# Fitting a minibinder to YrbL

How does a small protein hold on to a surface where oily side chains, exposed backbone and positive charges lie close together? That is the problem posed by this site on YrbL, a PhoP regulatory network protein from Ruegeria. The binder has 69 residues and faces the site with two helices. All structures here are modelled, and every effect on binding is a prediction rather than a measurement.

Target sequence: MNSHQNPTLLELGNSPVIAKGNRQFVYEHPFDKGLLLKVPQPHTMDAGSRLVTDKWYDRLFRRATVFKGFMREFDEAFFLMVRHQESPDVMPVCRVFGTAPTDKGLALVYERISDPDGQLSPSLGQLIAESRLTPQHLSDLNKHFDQLSEERVVISNKNTGNLVYQTWPDGSGRWVWIDSFGSKQVIPLRRWVRSYNDRKLGQVRKKFFDLIDAAKG

Starting binder: PSEKEQFKMDLDAYLAAAEGDSDEFIQDSTDSLRDGEISKKEYDANMKFISNVMPLIRKMIRLMKKAVD

Here is the predicted structure of the unmutated complex.
């Protein structure tokens, strides 16, 4: 007799994957339309850190896990969420809420960035490819990069698919990173030297505006 | 590989990543000075900073590898 399931285990079952990254599947949250669940792909999963002895160096250098990317993103988003706690709509990256156990493994809980019609907000890459960029998009993109610099946000990838434009019913909008934020560096030089982070952000900014300009051409 | 061998491999991977981070920082500082985005004083401070940090990291890795022998 199987009388009870653990009610804290989210059942994703055989639900279709809404998005697939290099290392993860993305699902709708089964109970909260404002949330997405990122589940690492099976071939990239490991059992986490293992302590085979009481030796101090085994504890100090835990082996890499598929969750290191989450830890970097959560760390970056956490301090931004604290700073913007009274006005989270101005966050330059999506909020990161934590983890949830599921029937597909441990899921990473992220803010779903969507437009008023309930659809996922379009990425910069989509807007370029579909010739949908407006002067508002471009003006807001400049403001967005200014904000990233001012708030010392680390962006670790130059992929236009990771930056989305969310709109509001009043017609205003914002640019938000949904992936690839937080430092990949093992010695966090971008956090220690502001001008270094500013130059790296400038490289992303230049690449994106160059791609926009090329698409006009 | 044994647990000891895996630990040494992890230390080597960490050091290689740290050397890459240092190289990128040095190159960026050099480019920034050339492009007029930082002063010579800031460039010299960046070079002094990384030249003090990296030998400590290399020594730490060397000592940790020796400690497991």

Each round makes one or more substitutions in the incumbent, the best binder so far.

## Round 1: D31->Q

Could D31->Q cost the binder some of its grip? No, the predicted grip stays about as before, and the starting design remains the incumbent.

On helix 1, the aspartate only grazes target R199, whereas the longer, neutral glutamine rests against it. The closer contact brings no evident benefit.

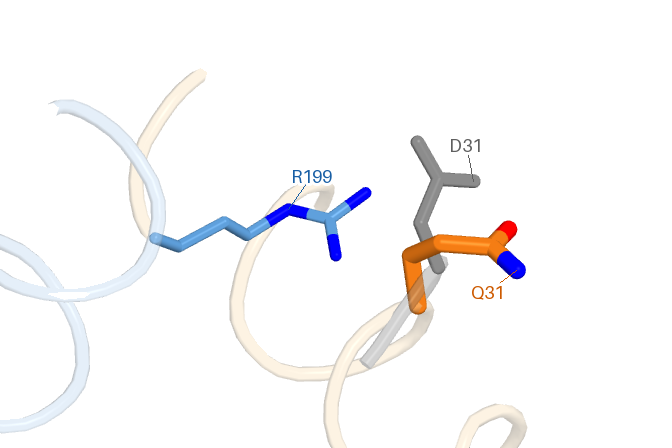
D31->Q beside target R199, with the old side chain gray, the new one orange and the target residue blue. Throughout, dashed lines are the polar contacts of just the one model drawn; the discussion ignores those that don't recur across predictions.

## Round 2: F25->L

If F25->L were the only difference from the incumbent, would binding remain the same? No, it is predicted to decrease, so F25 stays.

This helix 1 phenylalanine nestles against target L189, V193 and Y196. The leucine variant cannot be placed reliably on the target, so its contacts are unknown. Leucine is also hydrophobic, which suggests that the ring's size or flat shape matters.

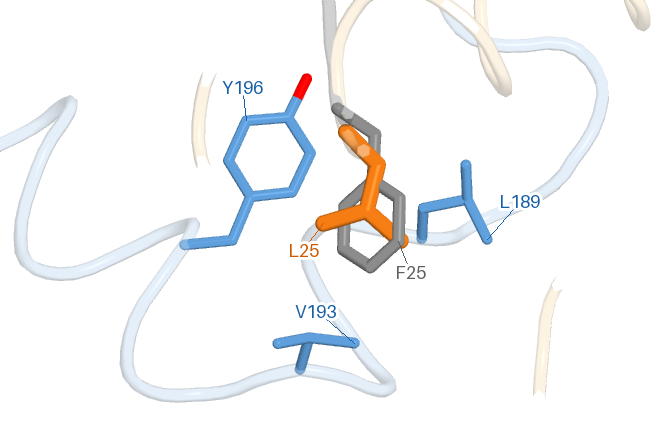
F25->L with target L189, V193 and Y196.

## Round 3: D28->S

Could D28->S boost affinity for the target? Yes, predicted binding improves, and this variant becomes the incumbent.

The helix 1 aspartate lies against target Y196 and R199, forming a salt bridge with the arginine. Serine keeps only the Y196 contact. Nearby, binder A18 comes to rest on target I187 as binder D21 loses its packing there. A smaller side chain may let the helix settle in a way that outweighs the lost bridge.

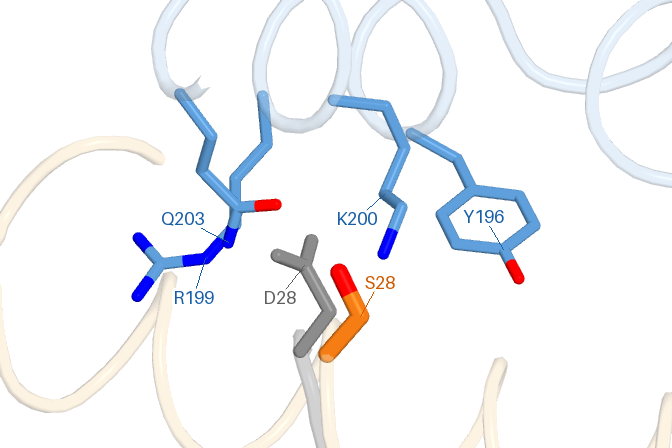
D28->S with target Y196, R199, K200 and Q203.

## Round 4: A18->L

Could A18->L loosen the binder's hold? Yes, the modelled hold weakens sharply, and alanine is retained.

A18, on helix 1, sets its methyl group against target I187. With leucine, no dependable bound arrangement emerges. A plausible reading is that the helix passes too close to this target loop to admit a larger side chain.

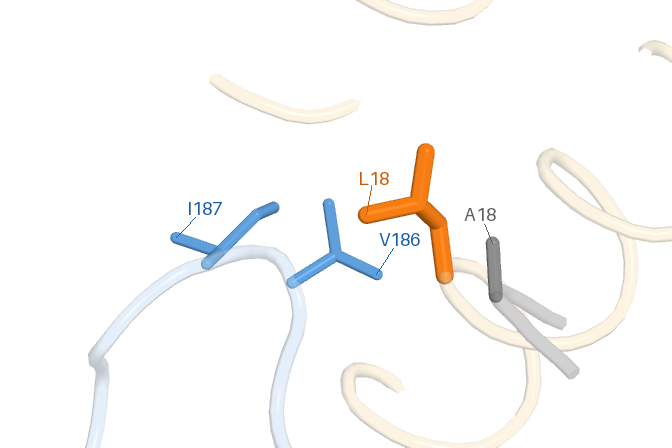
A18->L with target V186 and I187.

## Round 5: F25->I + D35->Y + E37->D

If F25->I + D35->Y + E37->D were the only differences from the incumbent, would binding remain the same? No, it is predicted to fall steeply, and the set is dropped.

In the incumbent, F25 meets target L189, V193 and Y196, while D35 on helix 1 and E37 in the following loop form salt bridges with target R199. The variant's position on the target is uncertain. Round 2 makes the missing phenylalanine a suspect, but this result cannot apportion blame.

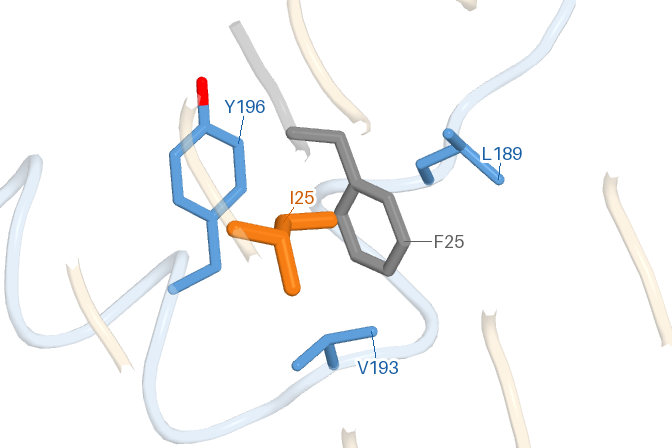
F25->I with target L189, V193 and Y196.

## Round 6: A13->E + S32->A + F49->L

Could A13->E + S32->A + F49->L strengthen binding? Yes, computed binding improves, and all three are carried forward.

On helix 1, position 13 has no lasting contact with the target in either form, while A32 sits against target R199, which serine only brushes. On helix 2, L49 keeps the phenylalanine's contact with target W192 but loses the one with L189. Alanine's preference for helices could help, but the gain belongs to the combination.

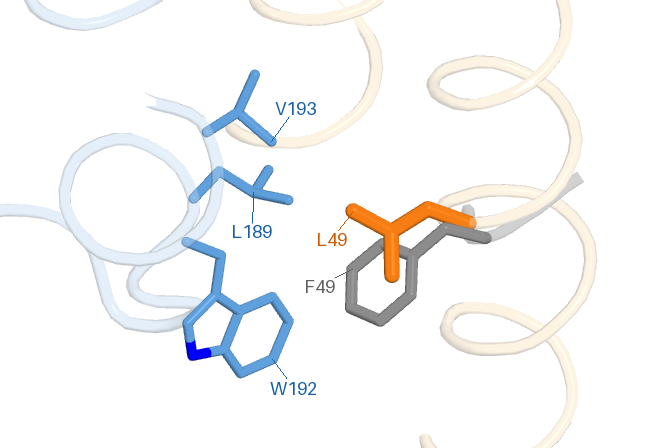
F49->L with target L189, W192 and V193.

## Round 7: D21->Q

Could D21->Q cost the binder some grip? No, the expected grip is much the same, and the incumbent stands.

Here D21, on helix 1, touches target Q185 and I187 and hydrogen-bonds to the backbone of V186 and I187. Glutamine preserves those bonds while leaning on Q185 and V186. Binder E24 also gains a hydrogen bond to target Y196, and binder M64 meets target L60. Backbone bonding seems to matter more here than negative charge.

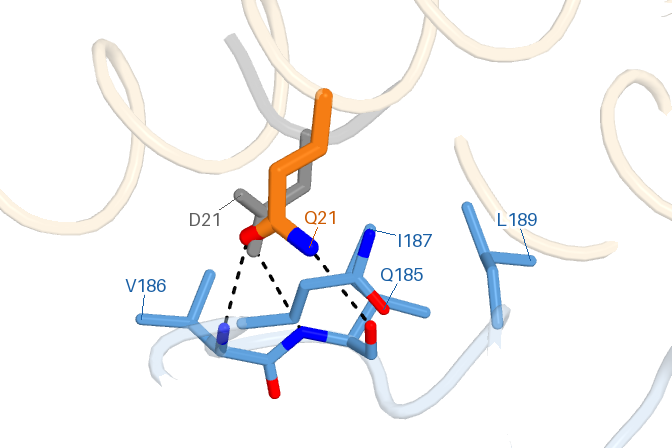
D21->Q with target Q185, V186, I187 and L189.

## Round 8: D21->Y

With D21->Y as the only change, would binding hold steady? No, it is predicted to drop greatly, so D21 stays.

Tyrosine lies against target Q185 and V186 but loses the hydrogen bonds to the V186 and I187 backbone. Contacts also shift along helix 1: binder L11, E13 and Y14 engage target W56, K55 and Y57 respectively, while binder F7 leaves Y57. Set beside glutamine, this suggests that new contacts cannot repay the lost bonds, though the ring's bulk may also hurt.

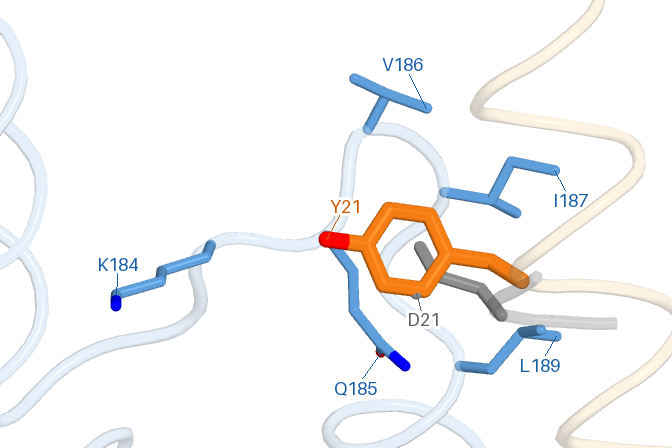
D21->Y with target K184, Q185, V186, I187 and L189.

## Round 9: L49->H

Could L49->H raise affinity? No, modelled binding weakens, and leucine is kept.

L49 reaches from helix 2 to target W192, whereas histidine makes no persistent contact with the target. Leucine and phenylalanine both engage this tryptophan, so histidine's greater polarity is a likely drawback.

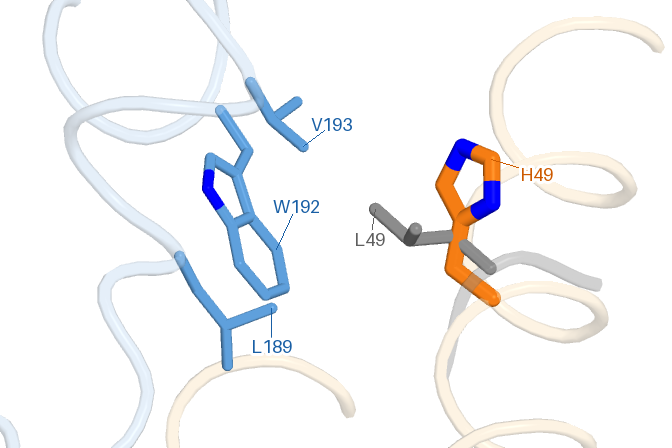
L49->H with target L189, W192 and V193.

## Round 10: D10->W

Could D10->W weaken the binder's grip? No, the computed grip hardly changes, and D10 remains.

The helix 1 aspartate forms a salt bridge with target R63. Tryptophan instead spreads across target Y57, F61 and R63. Broader packing and the charge pair appear to be a roughly even trade.

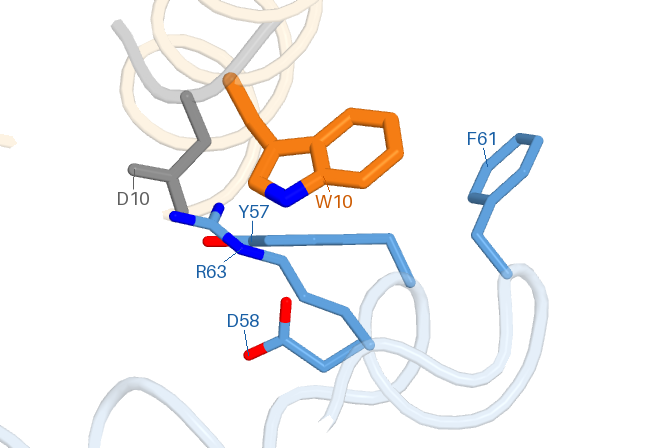
D10->W with target Y57, D58, F61 and R63.

## Round 11: E37->D

If E37->D alone separated a variant from the incumbent, would binding remain the same? Yes, it is predicted to stay about level, and E37 is retained.

The shorter loop residue still forms a salt bridge with target R199. Binder R34 no longer holds its positive charge near that arginine, though without evident gain. This points toward the other substitutions in round 5, although the incumbent has changed since then.

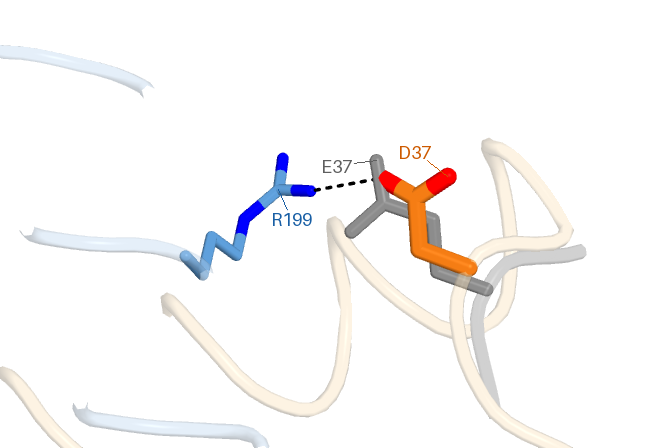
E37->D with target R199.

## Round 12: E3->A

Could E3->A boost affinity? Yes, binding is expected to strengthen, giving a new incumbent.

Near the start of helix 1, glutamate skims target K55 and Y57, and alanine is similarly slight in its contact with T53, Y57 and D58. Binder D10 gains packing against target F61. Removing a long, charged side chain may help this end settle, but such faint contacts do not fully explain the gain.

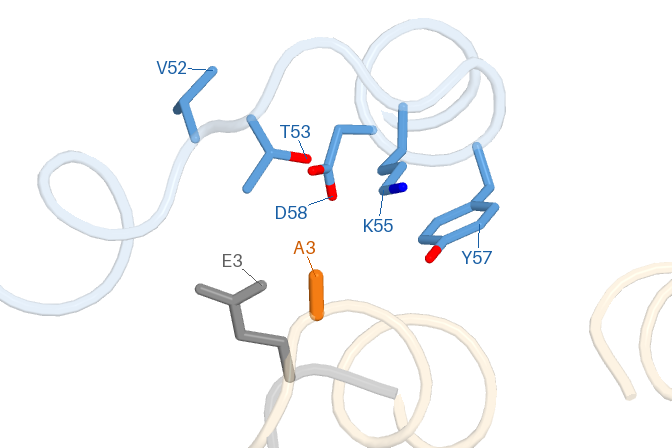
E3->A with target V52, T53, K55, Y57 and D58.

## Round 13: D31->M

Could D31->M cost the binder some of its hold? No, the predicted hold is essentially unchanged, and D31 stays.

Methionine, like aspartate, scarcely reaches target R199. Acidic, polar and hydrophobic side chains all fare alike at this helix 1 position, suggesting that it contributes little.

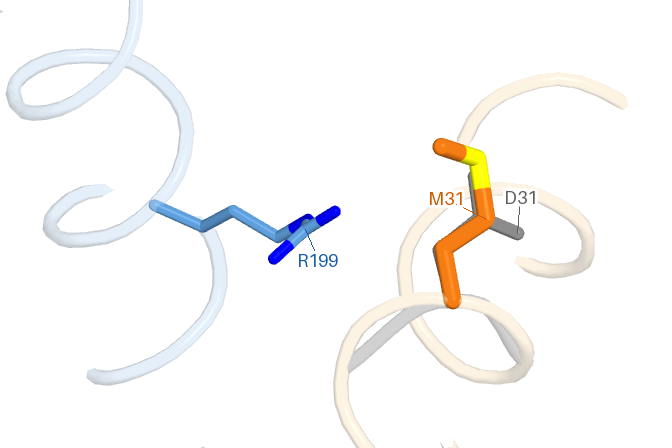
D31->M with target R199.

## Round 14: A3->G

If A3->G were the only change, would binding stay the same? Yes, computed binding is about equal, and A3 is kept.

Of alanine's light contacts with target T53, Y57 and D58, glycine retains only Y57. The gain in round 12 therefore probably owes more to removing glutamate than to alanine's methyl group.

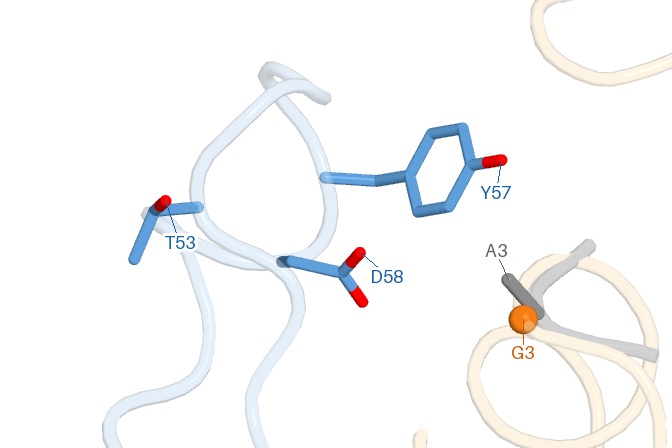
A3->G with target T53, Y57 and D58.

## Round 15: F25->H

Could F25->H improve affinity? No, predicted binding is much weaker, and the incumbent stands.

Histidine keeps contact with target L189 and Y196, exchanges V193 for I187, and hydrogen-bonds to Y196 and the I187 backbone. Other contacts rearrange, and binder E24 and D35 lose their salt bridges to target K200 and R199 respectively. A polar ring seems ill suited to this oily patch, even when it finds hydrogen-bond partners.

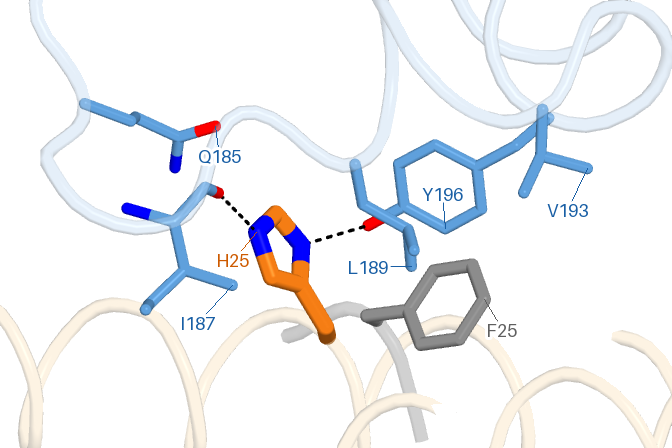
F25->H with target Q185, I187, L189, V193 and Y196.

## What this target wants

The best design is the incumbent from round 12, carrying E3->A + A13->E + D28->S + S32->A + F49->L. It is predicted to bind far better than the start, and its interface is modelled with confidence.

Final binder: PSAKEQFKMDLDEYLAAAEGDSDEFIQSSTDALRDGEISKKEYDANMKLISNVMPLIRKMIRLMKKAVD

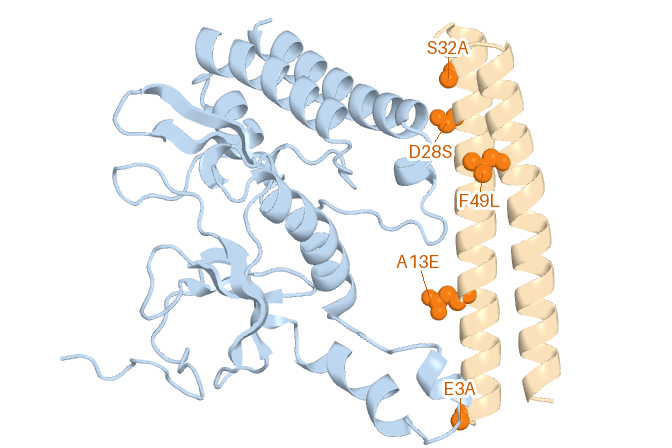
The final complex, with the target pale blue, the binder pale orange and side chains that differ from the start as orange spheres.

The predictions favor phenylalanine at binder position 25, against target L189, V193 and Y196, and aspartate or glutamine at 21, bonding to the target backbone at V186 and I187. They also favor small residues at binder positions 3, 18 and 28, and a hydrophobic one at 49 beside target W192. Binder positions 10 and 31 tolerate quite different side chains.

In the final model, binder F7 covers target W56, Y57, L60 and F61, while binder D35 and E37 pair with target R199, although F7 and D35 are never varied alone.

The predictions argue against leucine at binder position 18, tyrosine at 21, leucine or histidine at 25, and histidine at 49. Overall, they favor preserving a close hydrophobic fit and the backbone hydrogen bonds over simply adding contacts.